Client: The most distinctive feature of this site is a tryptophan on a helix, with a strand running beside it. The target is a bacterial ABM domain-containing protein, possibly one domain of it, and the binder is an antibody Fv with heavy (HC) and light (LC) chains. Residues are numbered sequentially along each chain as shown, not by an antibody scheme.
Target sequence: MSYKVVLVFDLVQGMADEELRRSQEDGSFPNLLAAQPGFREFELVKVNESKTLSIQTWETEKDWWQALETVRQQAASTAADPPRENILISRDFLGGWVKAHRAVGG
Starting design: VH: QVQLVQSGAEVKKPGSSVKVSCKASGYTFTLYPMNWVRQAPGQGLEWMGRVFTNSGETDYAEKFKKRVTITADKSTSTAYMELSSLRSEDTAVYYCARTDLEKLAFAYWGQGTLVTVSS VL: EIVLTQSPDFQSVTPKEKVTITCSANSALGAVYWYQQKPDQSPKLWVHGDNSLASGVPSRFSGSGSGTDFTLTINSLEAEDAATYYCHHPDKGTQTFGGGTKVEIK

Modelled complex:
Amino acid sequence: MSYKVVLVFDLVQGMADEELRRSQEDGSFPNLLAAQPGFREFELVKVNESKTLSIQTWETEKDWWQALETVRQQAASTAADPPRENILISRDFLGGWVKAHRAVGG
Amino acid sequence: QVQLVQSGAEVKKPGSSVKVSCKASGYTFTLYPMNWVRQAPGQGLEWMGRVFTNSGETDYAEKFKKRVTITADKSTSTAYMELSSLRSEDTAVYYCARTDLEKLAFAYWGQGTLVTVSS
Amino acid sequence: EIVLTQSPDFQSVTPKEKVTITCSANSALGAVYWYQQKPDQSPKLWVHGDNSLASGVPSRFSGSGSGTDFTLTINSLEAEDAATYYCHHPDKGTQTFGGGTKVEIK
């Protein structure tokens, strides 16, 4: 049984591609999360020019929260230089256990 | 608006147990962990543990691990903290507090529940 | 085990004067959070880990510091600022609080 997290990012108009580019860099928050215990997969989705999604699968709800705590500590300790322009307006999330799964097998 | 409403004050004898409730409203209960923090009279804040409200998984502070049980009832949006084998030094105000996603801090606190342990 | 040591335990300060509260960690941390607590009330989140102020907190408050030493400053004390202030560090699976600093009006 796995835990799904969907984060919704509202961005400064026109900044979706820049957010996706930042998210894929070495040392990015998503890449640091991907190294944490219990991580399974990560998908980044462009909804439009001002909105993206992060869809994550974790072994457990606990693994996800502990990963956030670890990565926030790690990111703050190695804070990037130079400072970047903030393009995030707001963030929302949903999380839940996977109760049903259907896949088209190969 | 987010609200955390705790059960009323209790008076207990040494050796007994207490179970404090924390009813949540104004948000989706199962999205955020619920923490329990206590404060003895004239003393500082002491984290006891937390429950991940969807799964029921827990983290306990080592000091309390053998005596505390923290649970969540999804159907009533209520978290519980039960402390067993009570001693006089367990006299304290017990707070529930919700973890915030953005800052991982405790942005929302219950009103506190005074538990008095006396012979 | 992370330990947060606050100093001083207690201050009595003349109105309009500067208050400085320190929080020292036994190891390098990414951030600490600050809470204000008045008698018979629940703690209130006051300063975030990035030193931004929580909603409704007056601009006379500021947080600073990094590594092992963090500071909460009130640049001109007002009567309503009399309270106990706590630092807090969220770590993977553990939440640590400092011992508190009580500030009174002289």
What surrounds that tryptophan?

Consultant: It is the target's Trp65. In the starting design, HC Tyr32, Pro33, Phe52, Thr99, Leu101 and Leu104 all touch it. Charged residues ring this patch: HC Arg50 pairs with target Glu69, HC Asp59 with Lys62, and HC Glu102 with Arg91. The light chain sits farther along the helix, near Gln66, Glu69 and Gln73. All of this is computed: a structure prediction model's view of the interface, not a laboratory measurement, settles each outcome.

Client: Round one is HC Glu102Arg, in CDR-H3. The glutamate forms a salt bridge with target Arg91, lies against it, and makes a backbone hydrogen bond to Arg72. What does the substitution do?

Consultant: It is predicted to weaken binding, so the working design keeps Glu102. Arg102 retains the backbone hydrogen bond to Arg72 but loses both contacts with Arg91. The likely reason is charge: a positive side chain replaces a negative one beside target arginines.

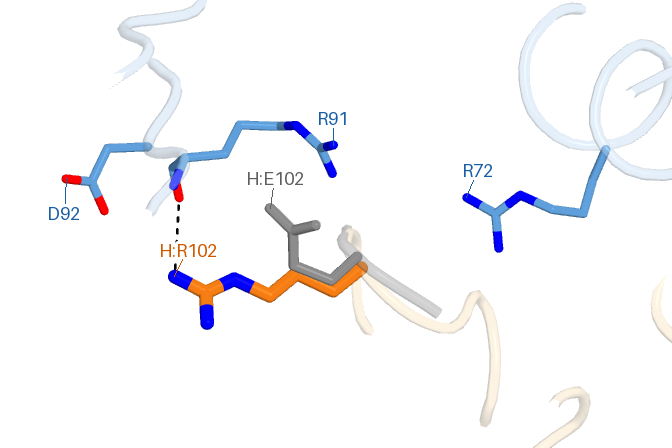
HC Glu102Arg near target Arg72, Arg91 and Asp92, with the old side chain in gray, the new one in orange and the target in blue. Here and below, any dashes link polar atoms that lie close in one sampled model; the text goes by what most predictions agree on, which may be fewer bonds.

Client: Next come two CDR-H2 substitutions, HC Arg50Phe + Ser55Asp. Arg50 has its salt bridge with target Glu69. Ser55 hydrogen-bonds to Glu61 through both backbone and side chain, and touches Trp97. How does the pair fare?

Consultant: Predicted affinity is about level with the working design, which stays unchanged. Phe50 finds no steady contact, and Asp55 keeps Trp97 but brings a negative charge close to Glu61. HC Asn54 also loses its contacts with Glu61 and Trp97. Against that, HC Glu102 gains a salt bridge with Arg72, and LC Asp50 and Pro90 gain contacts with Ala76 and Glu69. Those gains may offset the losses, though the pair cannot show what each substitution contributes.

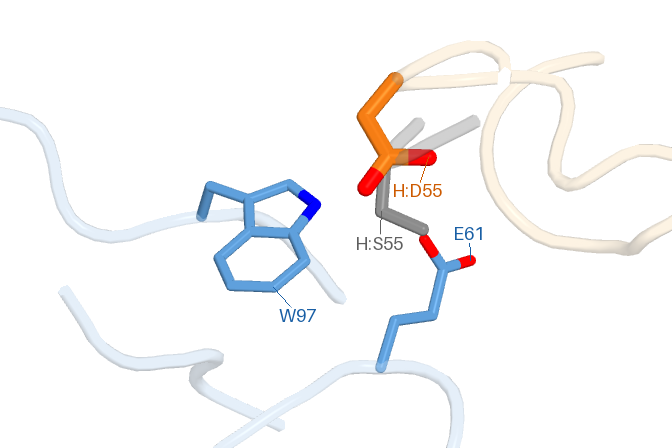
HC Ser55Asp beside target Glu61 and Trp97.

Client: Round three joins the chains: HC Pro33Asp + LC Ala31Asn. Pro33, in CDR-H1, rests against target Trp65. Ala31, in CDR-L1, has no steady contact. What follows?

Consultant: The pair is predicted to destabilize the complex severely, and neither substitution is kept. Asp33 still touches Trp65, while LC Asn31 makes only a marginal contact with Gln73. Elsewhere, HC Leu104 comes away from Trp65 and LC Gln95 loses its hydrogen bond to Glu69, though HC Glu57 gains one to the backbone of Glu61. A charged side chain probably suits the face of a tryptophan poorly, but the two changes were not separated.

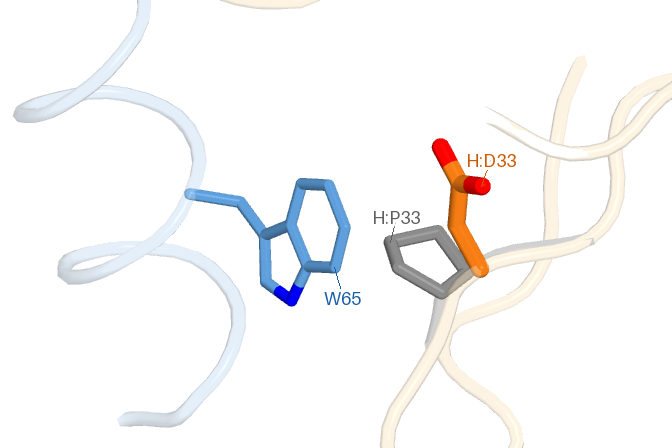
HC Pro33Asp against target Trp65.

Client: Now HC Phe52Ser alone, in CDR-H2. The phenylalanine lies across target Glu61, Lys62 and Trp65. Can a serine stand in?

Consultant: The variant ranks far lower than the working design, so Phe52 stays. The model cannot place the altered complex reliably, which leaves no new contacts to interpret. Serine is small and polar, so it probably cannot replace the broad apolar surface that phenylalanine offers Trp65.

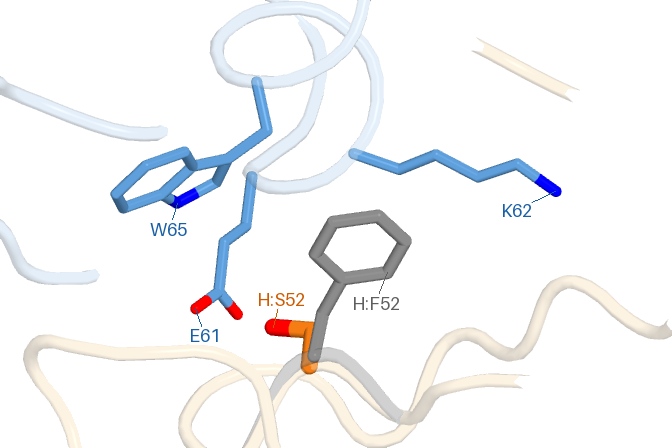
HC Phe52Ser, laid onto the earlier design's pose, near target Glu61, Lys62 and Trp65.

Client: Round five is HC Leu101Phe, in CDR-H3. The leucine touches target Trp65 and Phe93. What does the ring do there?

Consultant: It is predicted to strengthen binding, and Phe101 enters the working design. It reaches Leu7, Trp64, Trp65, Leu68, Arg91, Asp92 and Phe93, and its backbone gains a hydrogen bond to Arg72. The larger aromatic side chain likely fills more of the apolar groove between helix and strands.

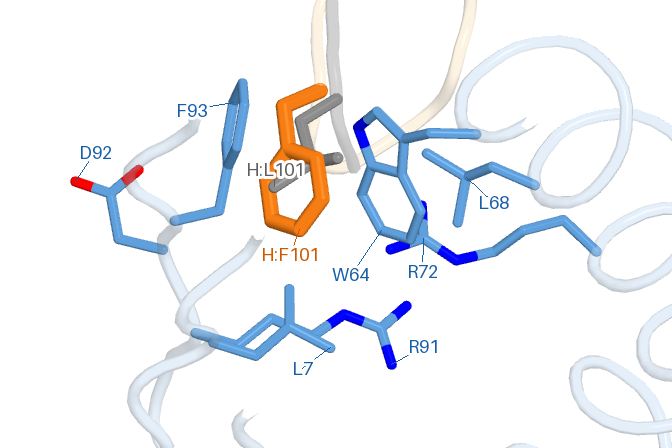
HC Leu101Phe among target Leu7, Trp64, Leu68, Arg72, Arg91, Asp92 and Phe93.

Client: Then four together: HC Leu31Phe + Phe101Tyr + Leu104Ile + LC Leu29Val. Leu31 touches target Phe93, Leu94 and Gly95; Phe101 has the contacts you just gave; Leu104 covers Trp65, Leu68, Glu69 and Arg72; LC Leu29 only grazes Gln73. The result?

Consultant: The set is predicted to bind more weakly, and none of it is kept. Phe31 holds only Leu94. Tyr101 loses Trp65, Asp92 and the backbone hydrogen bond to Arg72. Ile104 keeps all its predecessor's contacts, LC Val29 has none, and HC Glu102 no longer lies against Arg91. The reduced contact at positions 31 and 101 is a plausible cause, but the blame cannot be divided.

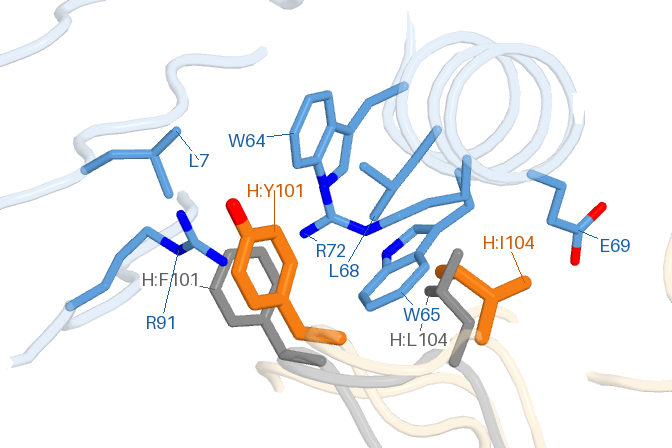
HC Phe101Tyr and Leu104Ile near target Leu7, Trp64, Trp65, Leu68, Glu69, Arg72 and Arg91.

Client: Round seven is HC Asn54Asp, in CDR-H2. The asparagine touches target Trp97 and makes a backbone hydrogen bond to Glu61. Does the added charge matter?

Consultant: Hardly: predicted affinity is essentially unchanged, and the working design keeps Asn54. Asp54 makes the same contacts. The two side chains are similar in size, which probably explains the tolerance.

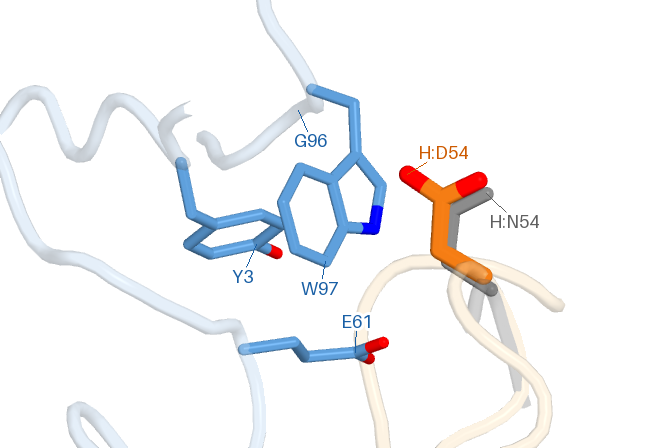
HC Asn54Asp near target Tyr3, Glu61, Gly96 and Trp97.

Client: On the light chain, Ala31Phe + Pro90Val, in CDR-L1 and CDR-L3. Ala31 brushes target Gln73 and Ala76, and Pro90 brushes Gln73. What changes?

Consultant: Predicted affinity rises, and both substitutions join the working design. LC Phe31 covers Arg72, Gln73 and Ala76, while LC Val90 touches Glu69; each also makes a backbone hydrogen bond to Gln73. Nearby, LC Gly30 gains a backbone hydrogen bond to Gln73, and LC Asp91 hydrogen-bonds to Thr70 and touches Gln73. The larger side chain at 31 probably helps by covering more of the helix, but the pair shares the credit.

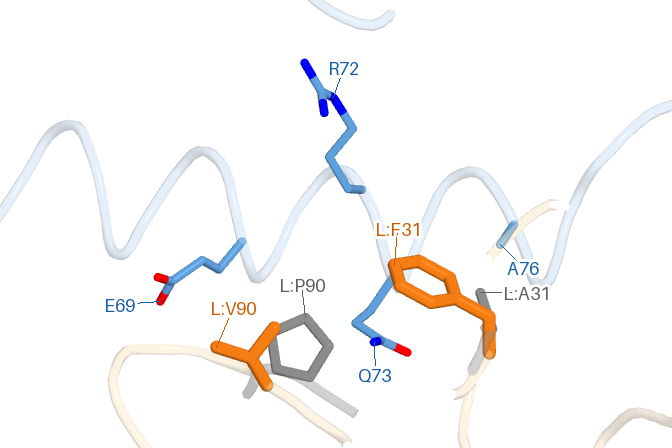
LC Ala31Phe and Pro90Val near target Glu69, Arg72, Gln73 and Ala76.

Client: Round nine is HC Met34Ile, in CDR-H1, at a position with no steady target contact. Is it felt at the interface?

Consultant: No real change is predicted, and Met34 stays. Ile34 has no steady contact either. One apolar side chain replaces another away from the target, so a neutral result is unsurprising.

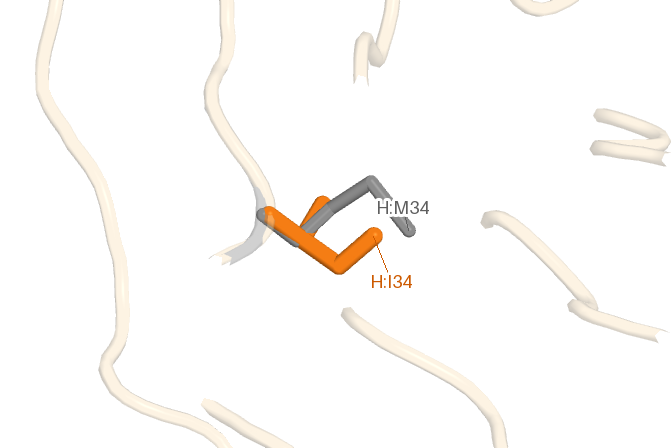
HC Met34Ile, with no target residue close enough to be drawn.

Client: The same HC Met34Ile returns with LC Asp91Leu, in CDR-L3. Asp91 hydrogen-bonds to target Thr70 and touches Gln73. What now?

Consultant: The pair ranks level with the working design, which is left as it was. LC Leu91 touches Thr70 and Gln73 without the hydrogen bond. LC Lys92 gains Thr70 but loses Gln66 and its backbone hydrogen bond to Glu69. Since Met34Ile alone was neutral, Asp91Leu appears tolerated too, perhaps because apolar contact makes up for the lost polar one.

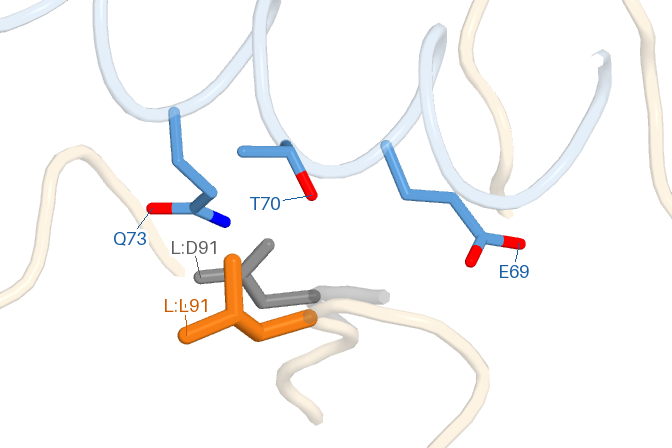
LC Asp91Leu near target Glu69, Thr70 and Gln73.

Client: Round eleven is HC Leu31Trp + Phe52Met + LC Phe31Lys + His89Thr. The heavy-chain pair touches Phe93, Leu94 and Gly95 from position 31, and Glu61, Lys62 and Trp65 from position 52. LC Phe31 has its contacts with Arg72, Gln73 and Ala76, plus the backbone hydrogen bond to Gln73; LC His89 touches and hydrogen-bonds to Gln73. How does the set rank?

Consultant: Lower than the working design, so all four are dropped. HC Trp31 keeps only Leu94, while HC Met52 holds all its contacts. LC Lys31 touches Arg72, hydrogen-bonds to its backbone and keeps the backbone bond to Gln73, but loses Ala76. LC Thr89 keeps just its hydrogen bond. HC Glu102 stops lying against Arg91, and LC Asp91 loses Thr70 and Gln73. Placing lysine near Arg72 sets like charges together, a possible contributor among several.

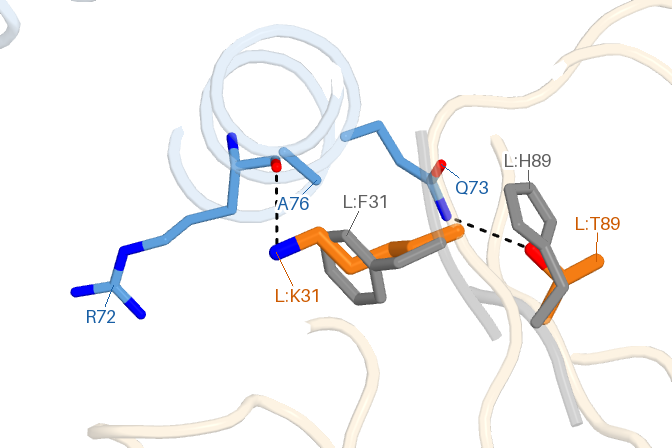
LC Phe31Lys and His89Thr near target Arg72, Gln73 and Ala76.

Client: Next, LC Asp91Leu + Lys92Arg, neighbours in CDR-L3. Asp91 has its Thr70 and Gln73 contacts; Lys92 touches target Gln66 and makes a backbone hydrogen bond to Glu69. Does the pair help?

Consultant: It neither helps nor harms by prediction, and the working design stands. Leu91 again touches Thr70 and Gln73. Arg92 touches and hydrogen-bonds to Gln66, but the backbone bond to Glu69 disappears. Gains and losses may simply balance.

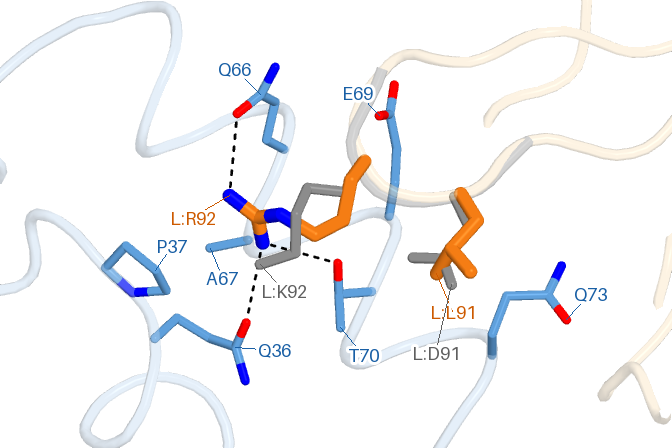
LC Lys92Arg and Asp91Leu near target Gln36, Pro37, Gln66, Ala67, Glu69, Thr70 and Gln73.

Client: And LC Lys92Arg by itself, starting from the same lysine contacts?

Consultant: Again, predicted affinity barely moves, and Lys92 remains. Arg92 hydrogen-bonds to Gln36 and Thr70 and touches Pro37 and Gln66, while losing the backbone bond to Glu69. Positive charge is preserved, which fits the small effect.

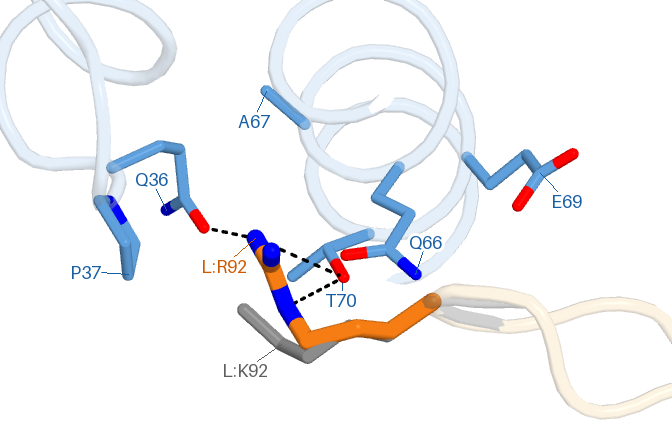
LC Lys92Arg near target Gln36, Pro37, Gln66, Ala67, Glu69 and Thr70.

Client: Round fourteen is LC Val90His + Asp91Glu. Val90 touches target Glu69 and makes a backbone hydrogen bond to Gln73; Asp91 hydrogen-bonds to Thr70 and touches Gln73. What happens?

Consultant: The complex is predicted to be about as stable as before, and neither substitution is adopted. His90 keeps Glu69 but loses the bond to Gln73, and Glu91 has no steady contact. LC Lys92 and Gly93 also lose backbone hydrogen bonds to Glu69. The contacts alone would suggest a loss, so they do not explain the level result.

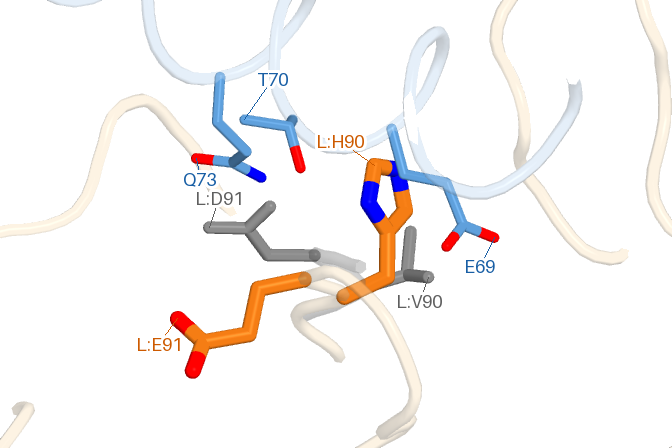
LC Val90His and Asp91Glu near target Glu69, Thr70 and Gln73.

Client: Now HC Asn54Asp + Ser55Met + Lys103Tyr + LC Lys92Arg. Asn54 makes slight contact with target Glu61, Gly95, Gly96 and Trp97. Ser55 touches Glu61 and Trp97 and hydrogen-bonds to Glu61 through backbone and side chain. Lys103, in CDR-H3, grazes Arg72, and LC Lys92 has its contacts with Gln66 and Glu69. Your reading?

Consultant: The set is predicted to bind more tightly, and all four join the working design. HC Asp54 lies against Trp97. HC Met55 touches Met1 and Trp97 but gives up Glu61, and HC Tyr103 still only grazes Arg72. LC Arg92 hydrogen-bonds to Gln36 and Thr70 and touches Gln66, without the backbone bond to Glu69. HC Glu57 loses its contact with Thr60. Asn54Asp and Lys92Arg were each neutral alone on earlier backgrounds, so Met55's apolar contacts may matter more, but no variant isolates them.

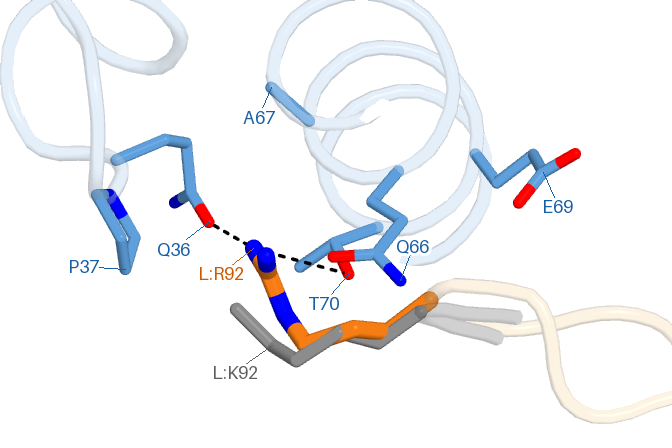
LC Lys92Arg near target Gln36, Pro37, Gln66, Ala67, Glu69 and Thr70.

Client: Round sixteen is HC Leu31Phe + Met55Ser + Phe101Leu + Glu102Asp. Leu31 touches Phe93, Leu94 and Gly95; Met55 touches Met1 and Trp97; Phe101 spans the groove from Leu7 to Phe93, with its backbone bond to Arg72; Glu102 has its salt bridge and contact with Arg91, plus a backbone bond to Arg72. Where does this land?

Consultant: Below the working design: the set is predicted to weaken binding and is not kept. Phe31 loses Gly95. Ser55 recovers its hydrogen bonds to Glu61 and keeps Trp97, but loses Met1. Leu101 retains Trp65, Phe93 and the backbone bond, losing the rest. Asp102 keeps the salt bridge and backbone bond but no longer lies against Arg91. HC Asp54 gains a backbone bond to Glu61, while HC Glu57 loses its bond to that residue's backbone. Less apolar coverage at 101 is a likely factor, consistent with the earlier gain from Leu101Phe alone.

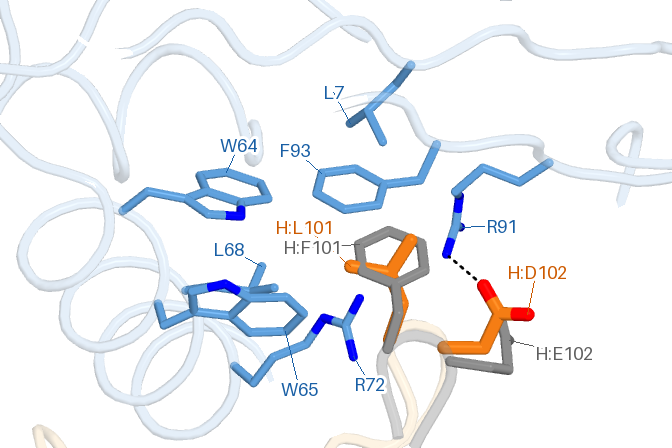
HC Phe101Leu and Glu102Asp near target Leu7, Trp64, Trp65, Leu68, Arg72, Arg91 and Phe93.

Client: Next, HC Tyr32Leu + Phe52Arg + Thr99Ser + Phe101Tyr. Tyr32 touches target Trp65 and Phe93; Phe52 touches Glu61, Lys62 and Trp65; Thr99 touches Trp65; Phe101 fills the groove. What becomes of the complex?

Consultant: It is predicted to be strongly destabilized, and everything is rejected. The model gives no dependable placement, so the new contacts cannot be read. Exchanging two aromatic residues for leucine and arginine probably strips support from around Trp65, though the set does not reveal which change does most damage.

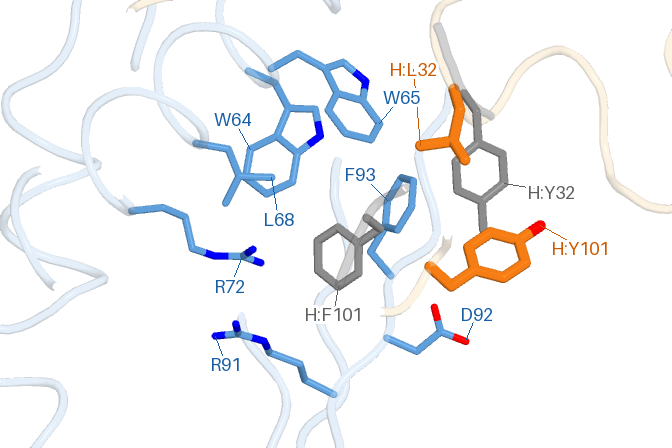
HC Phe101Tyr and Tyr32Leu, laid onto the earlier design's pose, near target Trp64, Trp65, Leu68, Arg72, Arg91, Asp92 and Phe93.

Client: Then HC Asp59Glu, in CDR-H2. The aspartate forms a salt bridge with target Lys62 and a hydrogen bond to Gln66. Does a longer acid serve as well?

Consultant: About equally, by prediction; the working design keeps Asp59. Glu59 retains the hydrogen bond to Gln66 and touches Lys62, but the salt bridge is no longer seen, and HC Phe101 loses Trp65. The negative charge near Lys62 remains, which may be why the effect is small.

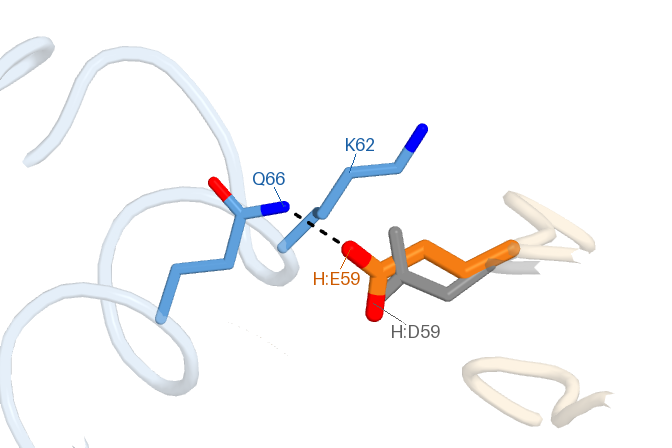
HC Asp59Glu near target Lys62 and Gln66.

Client: Which design comes out best overall?

Consultant: The one formed by HC Leu101Phe, then LC Ala31Phe + Pro90Val, then HC Asn54Asp + Ser55Met + Lys103Tyr + LC Lys92Arg. It ranks far higher than the start, with a confidently predicted interface, though whether it truly binds is unknown.
Final design: VH: QVQLVQSGAEVKKPGSSVKVSCKASGYTFTLYPMNWVRQAPGQGLEWMGRVFTDMGETDYAEKFKKRVTITADKSTSTAYMELSSLRSEDTAVYYCARTDFEYLAFAYWGQGTLVTVSS VL: EIVLTQSPDFQSVTPKEKVTITCSANSALGFVYWYQQKPDQSPKLWVHGDNSLASGVPSRFSGSGSGTDFTLTINSLEAEDAATYYCHHVDRGTQTFGGGTKVEIK

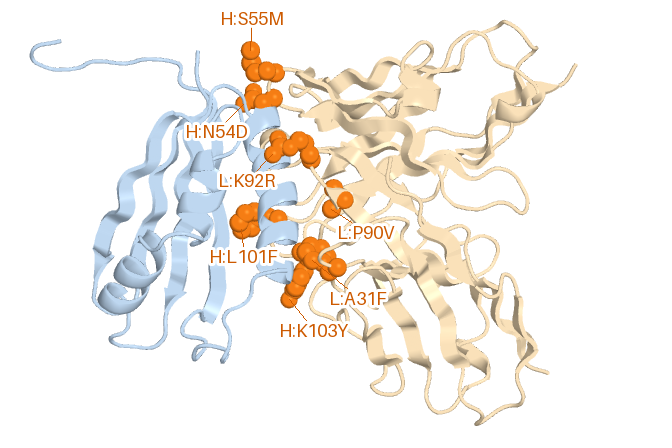
The whole final complex, target in pale blue and binder in pale orange, with side chains that differ from the start as orange spheres.

Client: So what does this target want from a binder?

Consultant: Above all, the predictions favor apolar and aromatic cover around Trp65. HC 101 wants phenylalanine: it beat leucine directly, while tyrosine appeared only in sets that ranked lower. HC 52 also wants a large apolar side chain; serine alone was severely unfavorable, and methionine kept the contacts but came in a losing set. Keeping HC Tyr32 and Pro33 looks prudent, though their replacements were never tested alone. So does HC Leu31, whose aromatic replacements lost contacts in every set.

At the edge of the patch, HC 102 wants a negative charge facing Arg91; arginine there is predicted to weaken binding. An acid at HC 59 suits Lys62, and either length is tolerated. HC 55 may favor methionine against Met1 and Trp97, but that rests on combined changes.

On the light chain, a large aromatic residue at 31 appears to suit the helix around Gln73 and Ala76, with valine at 90 sharing the credit. Positions 91 and 92 are forgiving: leucine at 91 and arginine at 92 changed little. What the predictions advise against is shrinking or charging the side chains that cover Trp65, and placing positive charge beside Arg91.